A nanobody against a Paenibacillus DUF1292 protein

The target is a DUF1292 domain-containing protein from Paenibacillus, or possibly one domain of it: MTQPNVKVLHDLKDSFGNEIILFDEQGESTAYRILAEFEHESLAYAVIQSKELQKEGEVAIFRIVRNEDGAPELETIEDDDEWETVSELYDEMTVPSDLE

The binder is a nanobody (VHH) of 120 residues, which starts as: QVQLQESGGGLVQAGGSLRLSCAASGSTSSINYMGWYRQAPGKEREFVAGIFSDGSTYYADSVKGRFTISRDNDTVYLQMNSLKPEDTAVYYCAAALRGSSPNSYSILYWGQGTQVTVSS

In silico complex, binder last:
Amino acid sequence: MTQPNVKVLHDLKDSFGNEIILFDEQGESTAYRILAEFEHESLAYAVIQSKELQKEGEVAIFRIVRNEDGAPELETIEDDDEWETVSELYDEMTVPSDLE
Amino acid sequence: QVQLQESGGGLVQAGGSLRLSCAASGSTSSINYMGWYRQAPGKEREFVAGIFSDGSTYYADSVKGRFTISRDNDTVYLQMNSLKPEDTAVYYCAAALRGSSPNSYSILYWGQGTQVTVSS
Repeated sequence: MTQPNVKVLHDLKDSFGNEIILFDEQGESTAYRILAEFEHESLAYAVIQSKELQKEGEVAIFRIVRNEDGAPELETIEDDDEWETVSELYDEMTVPSDLE
Repeated sequence: QVQLQESGGGLVQAGGSLRLSCAASGSTSSINYMGWYRQAPGKEREFVAGIFSDGSTYYADSVKGRFTISRDNDTVYLQMNSLKPEDTAVYYCAAALRGSSPNSYSILYWGQGTQVTVSS
């Protein structure tokens, strides 16, 4: 099988619009634009981008998790293999179809 | 999940006072932080004051001694005294939930804002 099962999500965009602000326990906050939300193998992911990341041509990728009240949080992906898999899924979703 | 509604804004003369309120509703039991931010035309939104669930408070230098943040259950207040024309802005309430783990980031919720105009 050459294409994994990916389900597009809209949960963060529906709740927060096109931009979210992440707040850490130290009281610091950073604004990110939401580039993609999707599910793969029963895990939900967000691809987001700050202005600083945009300057570098990079994105941040997080798991979307929910607390016991159902509110979303973004969790760091510590497993490099998972991160690379999700990054490739995102790249496949963003390939310009009219150029390829 | 969390909705925030500000009230109490308006027009006031320099040297006057206003009290802003922000009521949180929805899934509010895990709110760890509530705060006030403001945005003047053509400027970036800036921090004004914040209060954590343990009662700790923090203030921007520009408002220290003039503004007081307080919290009663799911409502946060901003008492603004000795107002100056440079305090004119839209004031936004914000809230963050307690993180589930050390490697999670909470997403900040915002209200719609309330206008404060301080005339000279």

Residues are numbered sequentially along each chain, not by an antibody scheme. All structures and binding effects described here are computed, and none has been measured.

The site on the target combines hydrophobic and acidic surface. It includes F16 in a helix, the stretch from I20 to S29, which passes from strand into loop, F62 in another strand, and the segment from N67 to E78. The binder approaches mainly through CDR3, pairing backbone to backbone with target I21, F23, L74 and T76. Binder I107 rests against target F16, I20 and P72, while binder Y33, F52 and A96 gather around target F23. Each step below is compared with the parent sequence, the best design up to that point.

1. S100R replaces a CDR3 serine that hydrogen-bonds to target E73, partly through the backbone. Predicted binding is weaker, and the mutation is dropped. The arginine only grazes E73 and the hydrogen bonds are gone, although binder S27 gains contact with target D69. A positive charge might seem a natural partner for glutamate, but a short serine probably fits this close approach better than a long, flexible side chain.

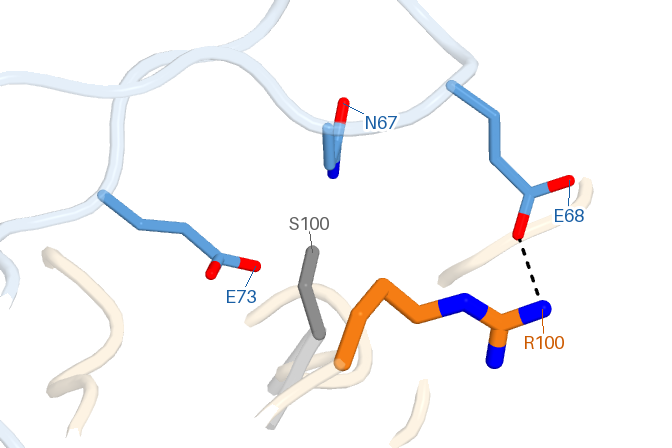
S100R near target N67, E68 and E73, with the old side chain in gray, the new one in orange and target residues in blue. Each close-up shows one of several predicted models, with close polar atoms joined by dashes; only those that persist from model to model count as bonds in the text.

2. L108I alters a CDR3 leucine that pairs its backbone with target I21 and lies against I21 and F23. The variant scores below the parent sequence and is set aside. Isoleucine keeps the same contacts, so they do not explain the loss. Its branch closer to the backbone may make for a poorer fit.

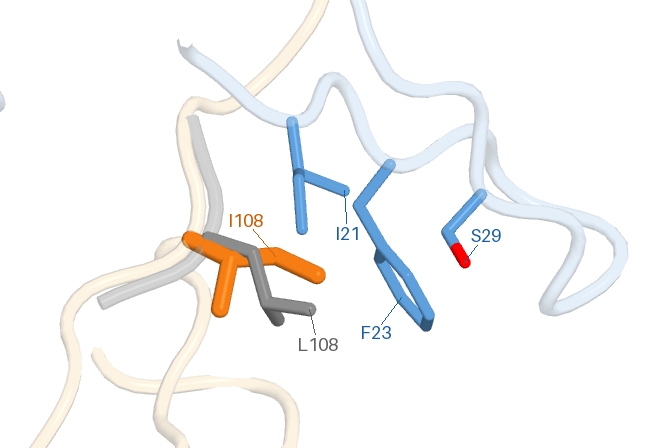
L108I with target I21, F23 and S29.

3. Y105P changes a CDR3 tyrosine that contacts target L22, D24 and F62 and shares a backbone hydrogen bond with L74. The result is a large predicted loss, so the tyrosine stays. Proline touches L22, F62 and L74, but the backbone bond disappears. Binder N103 also loses its backbone pairing with target T76, and binder S104 its packing against E73. Proline has neither an aromatic ring nor a backbone NH, and it probably both underfills the hydrophobic patch and disturbs the neighboring loop.

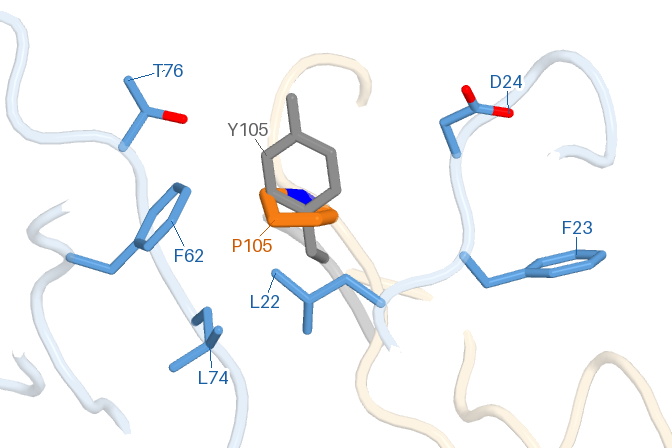
Y105P among target L22, F23, D24, F62, L74 and T76.

4. L97F enlarges a CDR3 leucine that makes only glancing contact with target N67 and A71. The score is essentially unchanged, and the parent sequence stands. The phenylalanine settles against A71, but such a small patch apparently offers little reward.

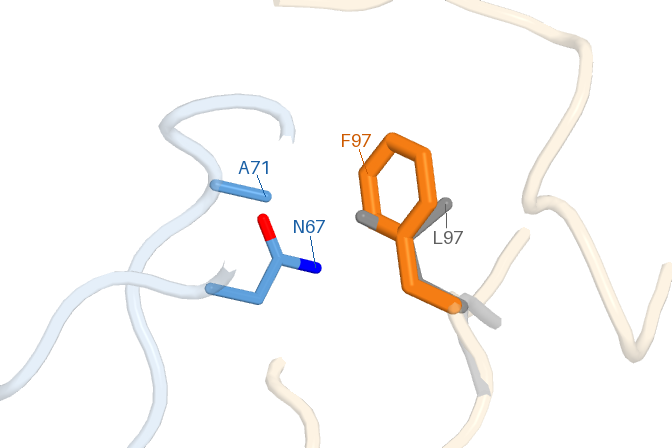
L97F beside target N67 and A71.

5. S27N exchanges a CDR1 serine that just brushes target D69. The variant scores level with the parent sequence and is not adopted. Asparagine is equally marginal in its contact with D69, which suggests that one small polar residue serves much like another here.

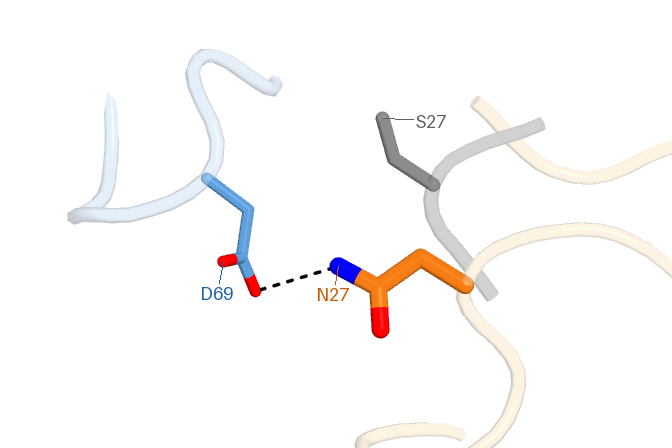
S27N beside target D69.

6. G99Y adds a side chain to CDR3 where glycine scarcely reaches target E73. This design is inferior by the score, and glycine remains. The tyrosine lies against target E25, so a new contact is not necessarily a useful one. A neutral ring may offer the carboxylate too little to pay for crowding it or restricting the loop.

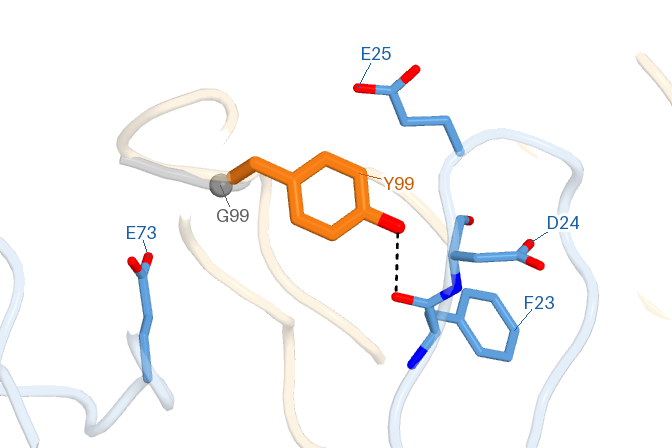
G99Y with target F23, D24, E25 and E73.

7. G99R replaces the same glycine, with its faint contact to target E73. Predicted binding is stronger, and the variant becomes the parent sequence. Arginine lies against target E25, as tyrosine did, but brings a positive charge on a flexible chain. Since the partner is the same and the outcomes are opposite, charge complementarity is the likely difference.

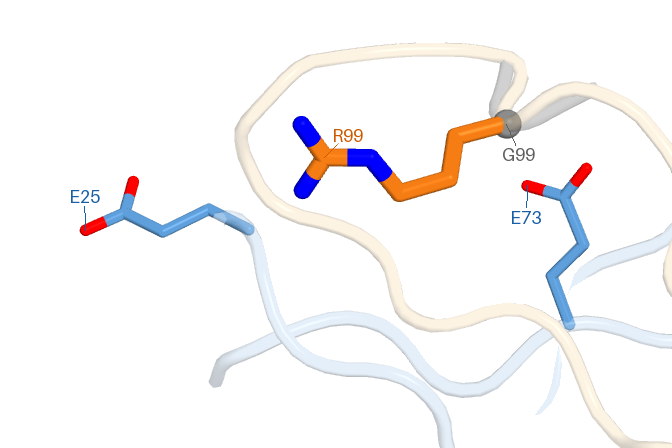
G99R with target E25 and E73.

8. S27Y/Y58K combines mutations of the CDR1 serine at the fringe of target D69 and a CDR2 tyrosine with no consistent target contact. The pair scores above the parent sequence, and both are carried forward. Binder Y27 rests on target D69 and A71, while binder K58 hydrogen-bonds to the backbone of target Q26. The ring covers surface that serine and asparagine hardly reach, and lysine suits an acidic loop. Either could account for the gain, as neither is tested alone.

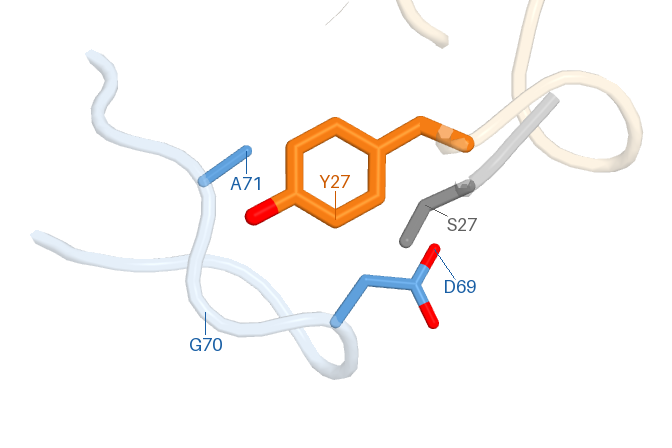
S27Y, one of the two mutations, with target D69, G70 and A71.

9. Y105K/S106M alters adjacent CDR3 residues. The tyrosine contacts target L22, D24 and F62 and bonds to the L74 backbone, while the serine pairs its backbone with target F23. Predicted binding is much weaker, and the pair is discarded. Both backbone bonds survive, lysine still touches L22 and F62, and methionine adds packing against F23. Binder I107, however, shifts from target P72 to E73. A charge on the hydrophobic patch or extra bulk at 106 could be responsible, and this step cannot separate them.

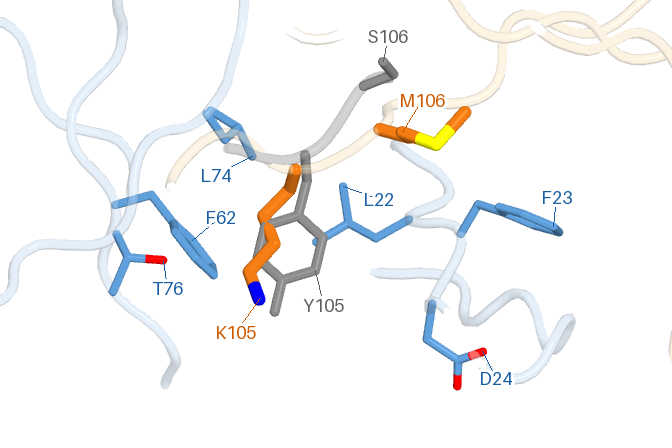
Y105K/S106M among target L22, F23, D24, F62, L74 and T76.

10. L108Y returns to the leucine that pairs with the target I21 backbone and contacts I21 and F23. It brings a predicted gain and joins the parent sequence. Tyrosine keeps those contacts, adds target L22, and hydrogen-bonds to the backbone of G27 and E28. Around it, binder Y33 meets target G27, framework Y37 bonds to the G27 backbone, and binder F52 meets target Q26, although binder I107 loses contact with L74. The ring seems to preserve hydrophobic packing while carrying a hydroxyl out to the target loop, which may help that loop settle against the nanobody.

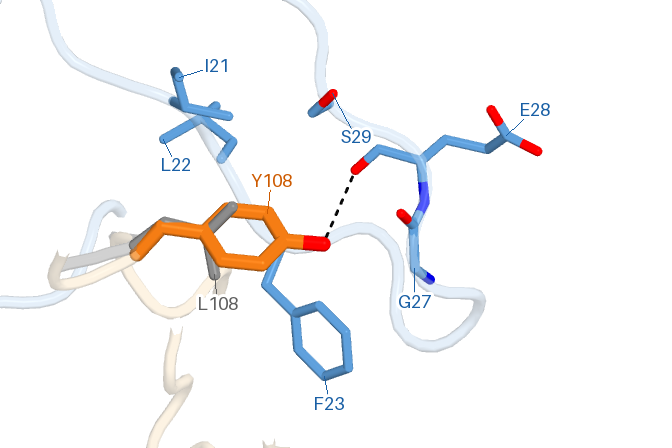
L108Y with target I21, L22, F23, G27, E28 and S29.

11. S101N changes a CDR3 serine that has no lasting contact with the target. Predicted binding is about the same, so serine is retained. Asparagine forms a hydrogen bond to target E75, and binder I107 regains contact with L74. The new bond may do little more than replace bonds to water.

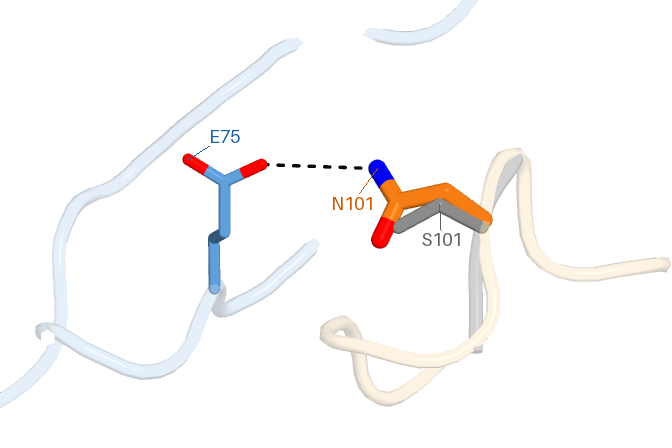
S101N beside target E75.

12. Y105L puts an aliphatic residue in place of the tyrosine, which now lies against target L22 and F62 and bonds to the L74 backbone. The variant scores far below the parent sequence and is rejected. Leucine keeps the backbone bond and F62 but loses L22, and binder S104 no longer packs against target E75. Hydrophobicity alone appears insufficient, probably because a broad ring is needed to span L22 and F62.

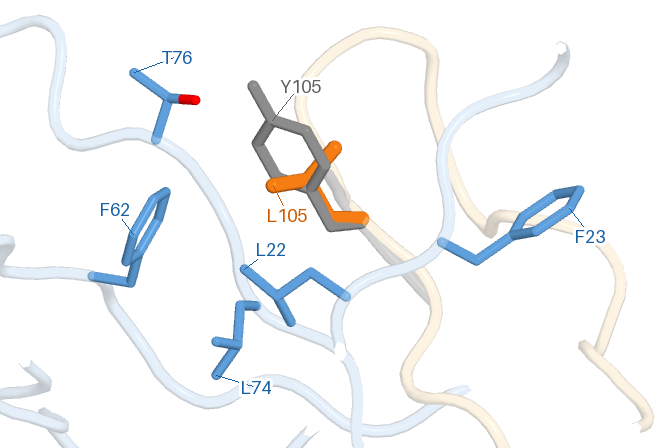
Y105L among target L22, F23, F62, L74 and T76.

13. Y105F removes just the hydroxyl from that tyrosine, whose partners are target L22, F62 and the L74 backbone. The score holds steady, and the parent sequence keeps tyrosine. Phenylalanine reproduces all these contacts. Set beside the proline and leucine results, this points to the aromatic ring as the important feature, with the hydroxyl dispensable.

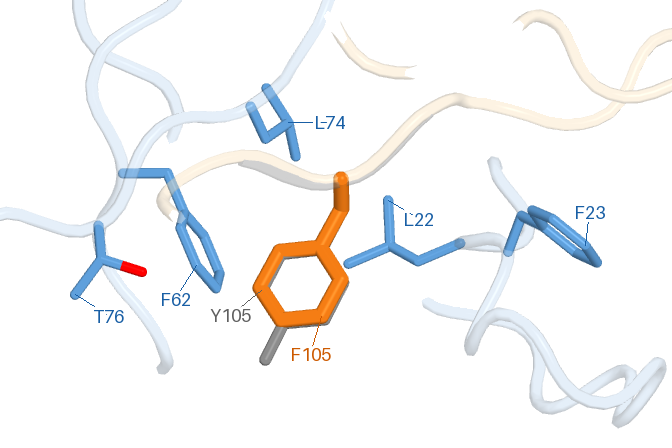
Y105F among target L22, F23, F62, L74 and T76.

14. S30N/F52L mutates a CDR1 serine that hydrogen-bonds to target D69 and a CDR2 phenylalanine that now rests on target E25 and Q26. The combination is inferior by the score, and neither mutation is kept. Binder N30 only skims D69, and binder L52 leaves E25 and Q26 for a faint contact with F23. Binder Y108 also loses its bond to the target G27 backbone. Both mutated positions give up interactions, so the loss cannot be assigned to just one.

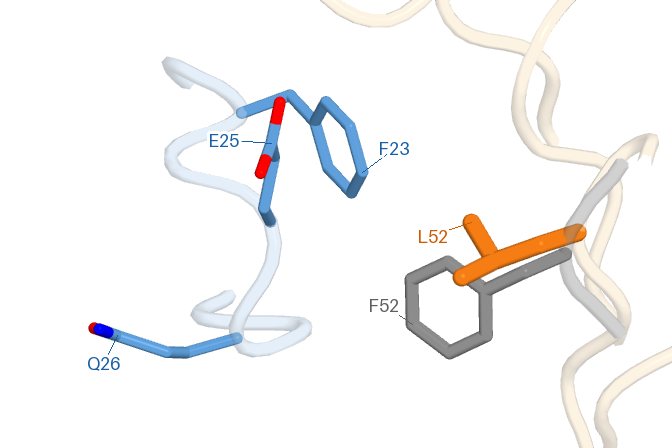
F52L, one of the two mutations, with target F23, E25 and Q26.

15. S106L enlarges the CDR3 serine whose backbone pairs with target F23. A large predicted loss follows, and serine stays. The complex can no longer be modelled with confidence, so no new contacts can be described. Position 106 may have little room for a bulky side chain, which would also fit the result with methionine in step 9.

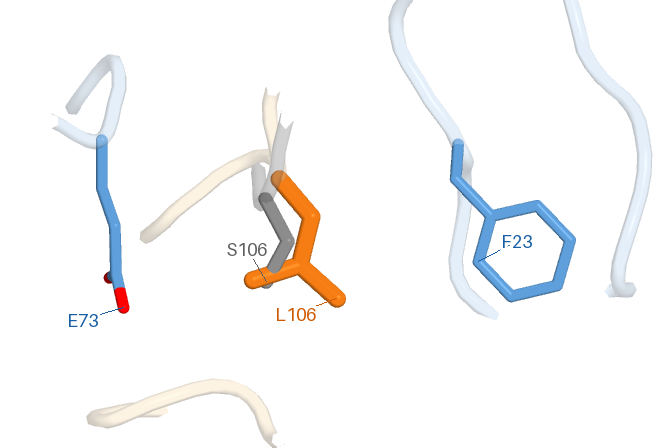
S106L with target F23 and E73.

16. Y108N shortens the tyrosine that pairs with the target I21 backbone, lies against I21, L22 and F23, and bonds to the backbone of G27 and E28. The variant is far inferior by the score and is not taken up. No reliable binding arrangement emerges, leaving the cause uncertain. Asparagine can form hydrogen bonds, but it probably lacks both the reach of tyrosine and the hydrophobic surface that even leucine and isoleucine provide.

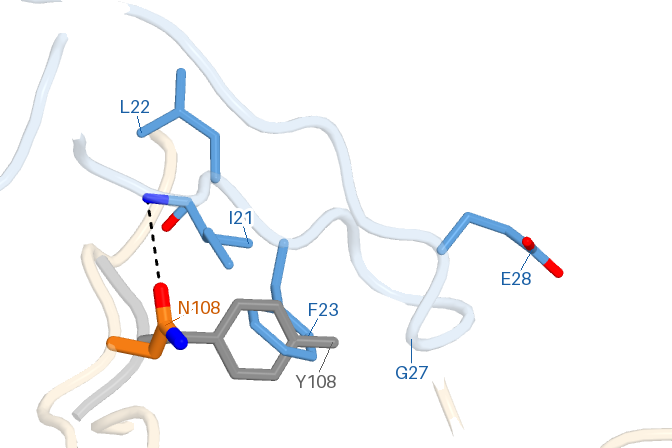
Y108N with target I21, L22, F23, G27 and E28.

The best design overall is the one from step 10, carrying S27Y/Y58K/G99R/L108Y: QVQLQESGGGLVQAGGSLRLSCAASGYTSSINYMGWYRQAPGKEREFVAGIFSDGSTKYADSVKGRFTISRDNDTVYLQMNSLKPEDTAVYYCAAALRRSSPNSYSIYYWGQGTQVTVSS

It scores far above the starting sequence, and its interface is predicted with confidence. In this model, binder R99 forms a salt bridge with target E25, binder N32 hydrogen-bonds to the same glutamate, and binder Y27 bonds to the backbone of target D69.

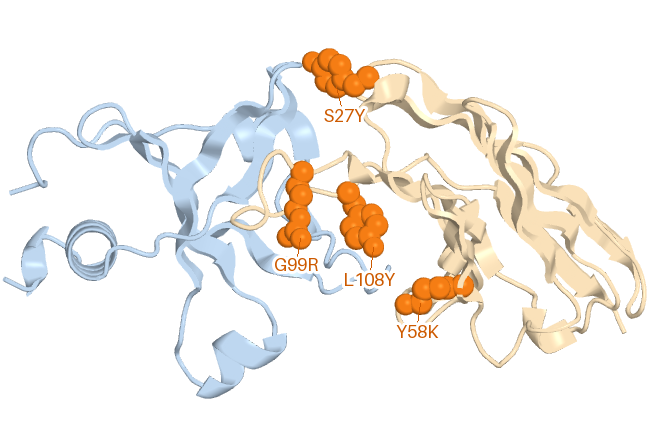
The whole final complex, with the target in pale blue, the binder in pale orange and side chains that differ from the start as orange spheres.

Against this target, the predictions favor a CDR3 that keeps its backbone pairing with target I21, F23, L74 and T76. Binder position 105 is best served by an aromatic ring, tyrosine or phenylalanine, over target L22 and F62. At 108 they favor tyrosine, which combines packing on target I21 to F23 with hydrogen bonds to the G27 and E28 backbone. Serine is preferred to the larger residues tried at 100 and 106. Binder I107, Y109 and W110 cover target F16, I20, I21 and P72, though their side chains are never varied.

Around this core, the predictions favor arginine at binder 99, facing target E25. They also support Y27 with K58 and the retention of S30 with F52, each judged only as a pair. The mutations tried at 97 and 101 add contacts without predicted benefit. The choices to avoid are proline or leucine at 105, bulk at 106, isoleucine or asparagine at 108, tyrosine at 99 and arginine at 100. Even on this acidic surface, positive charge appears to help only where it reaches a partner without displacing existing hydrogen bonds or packing.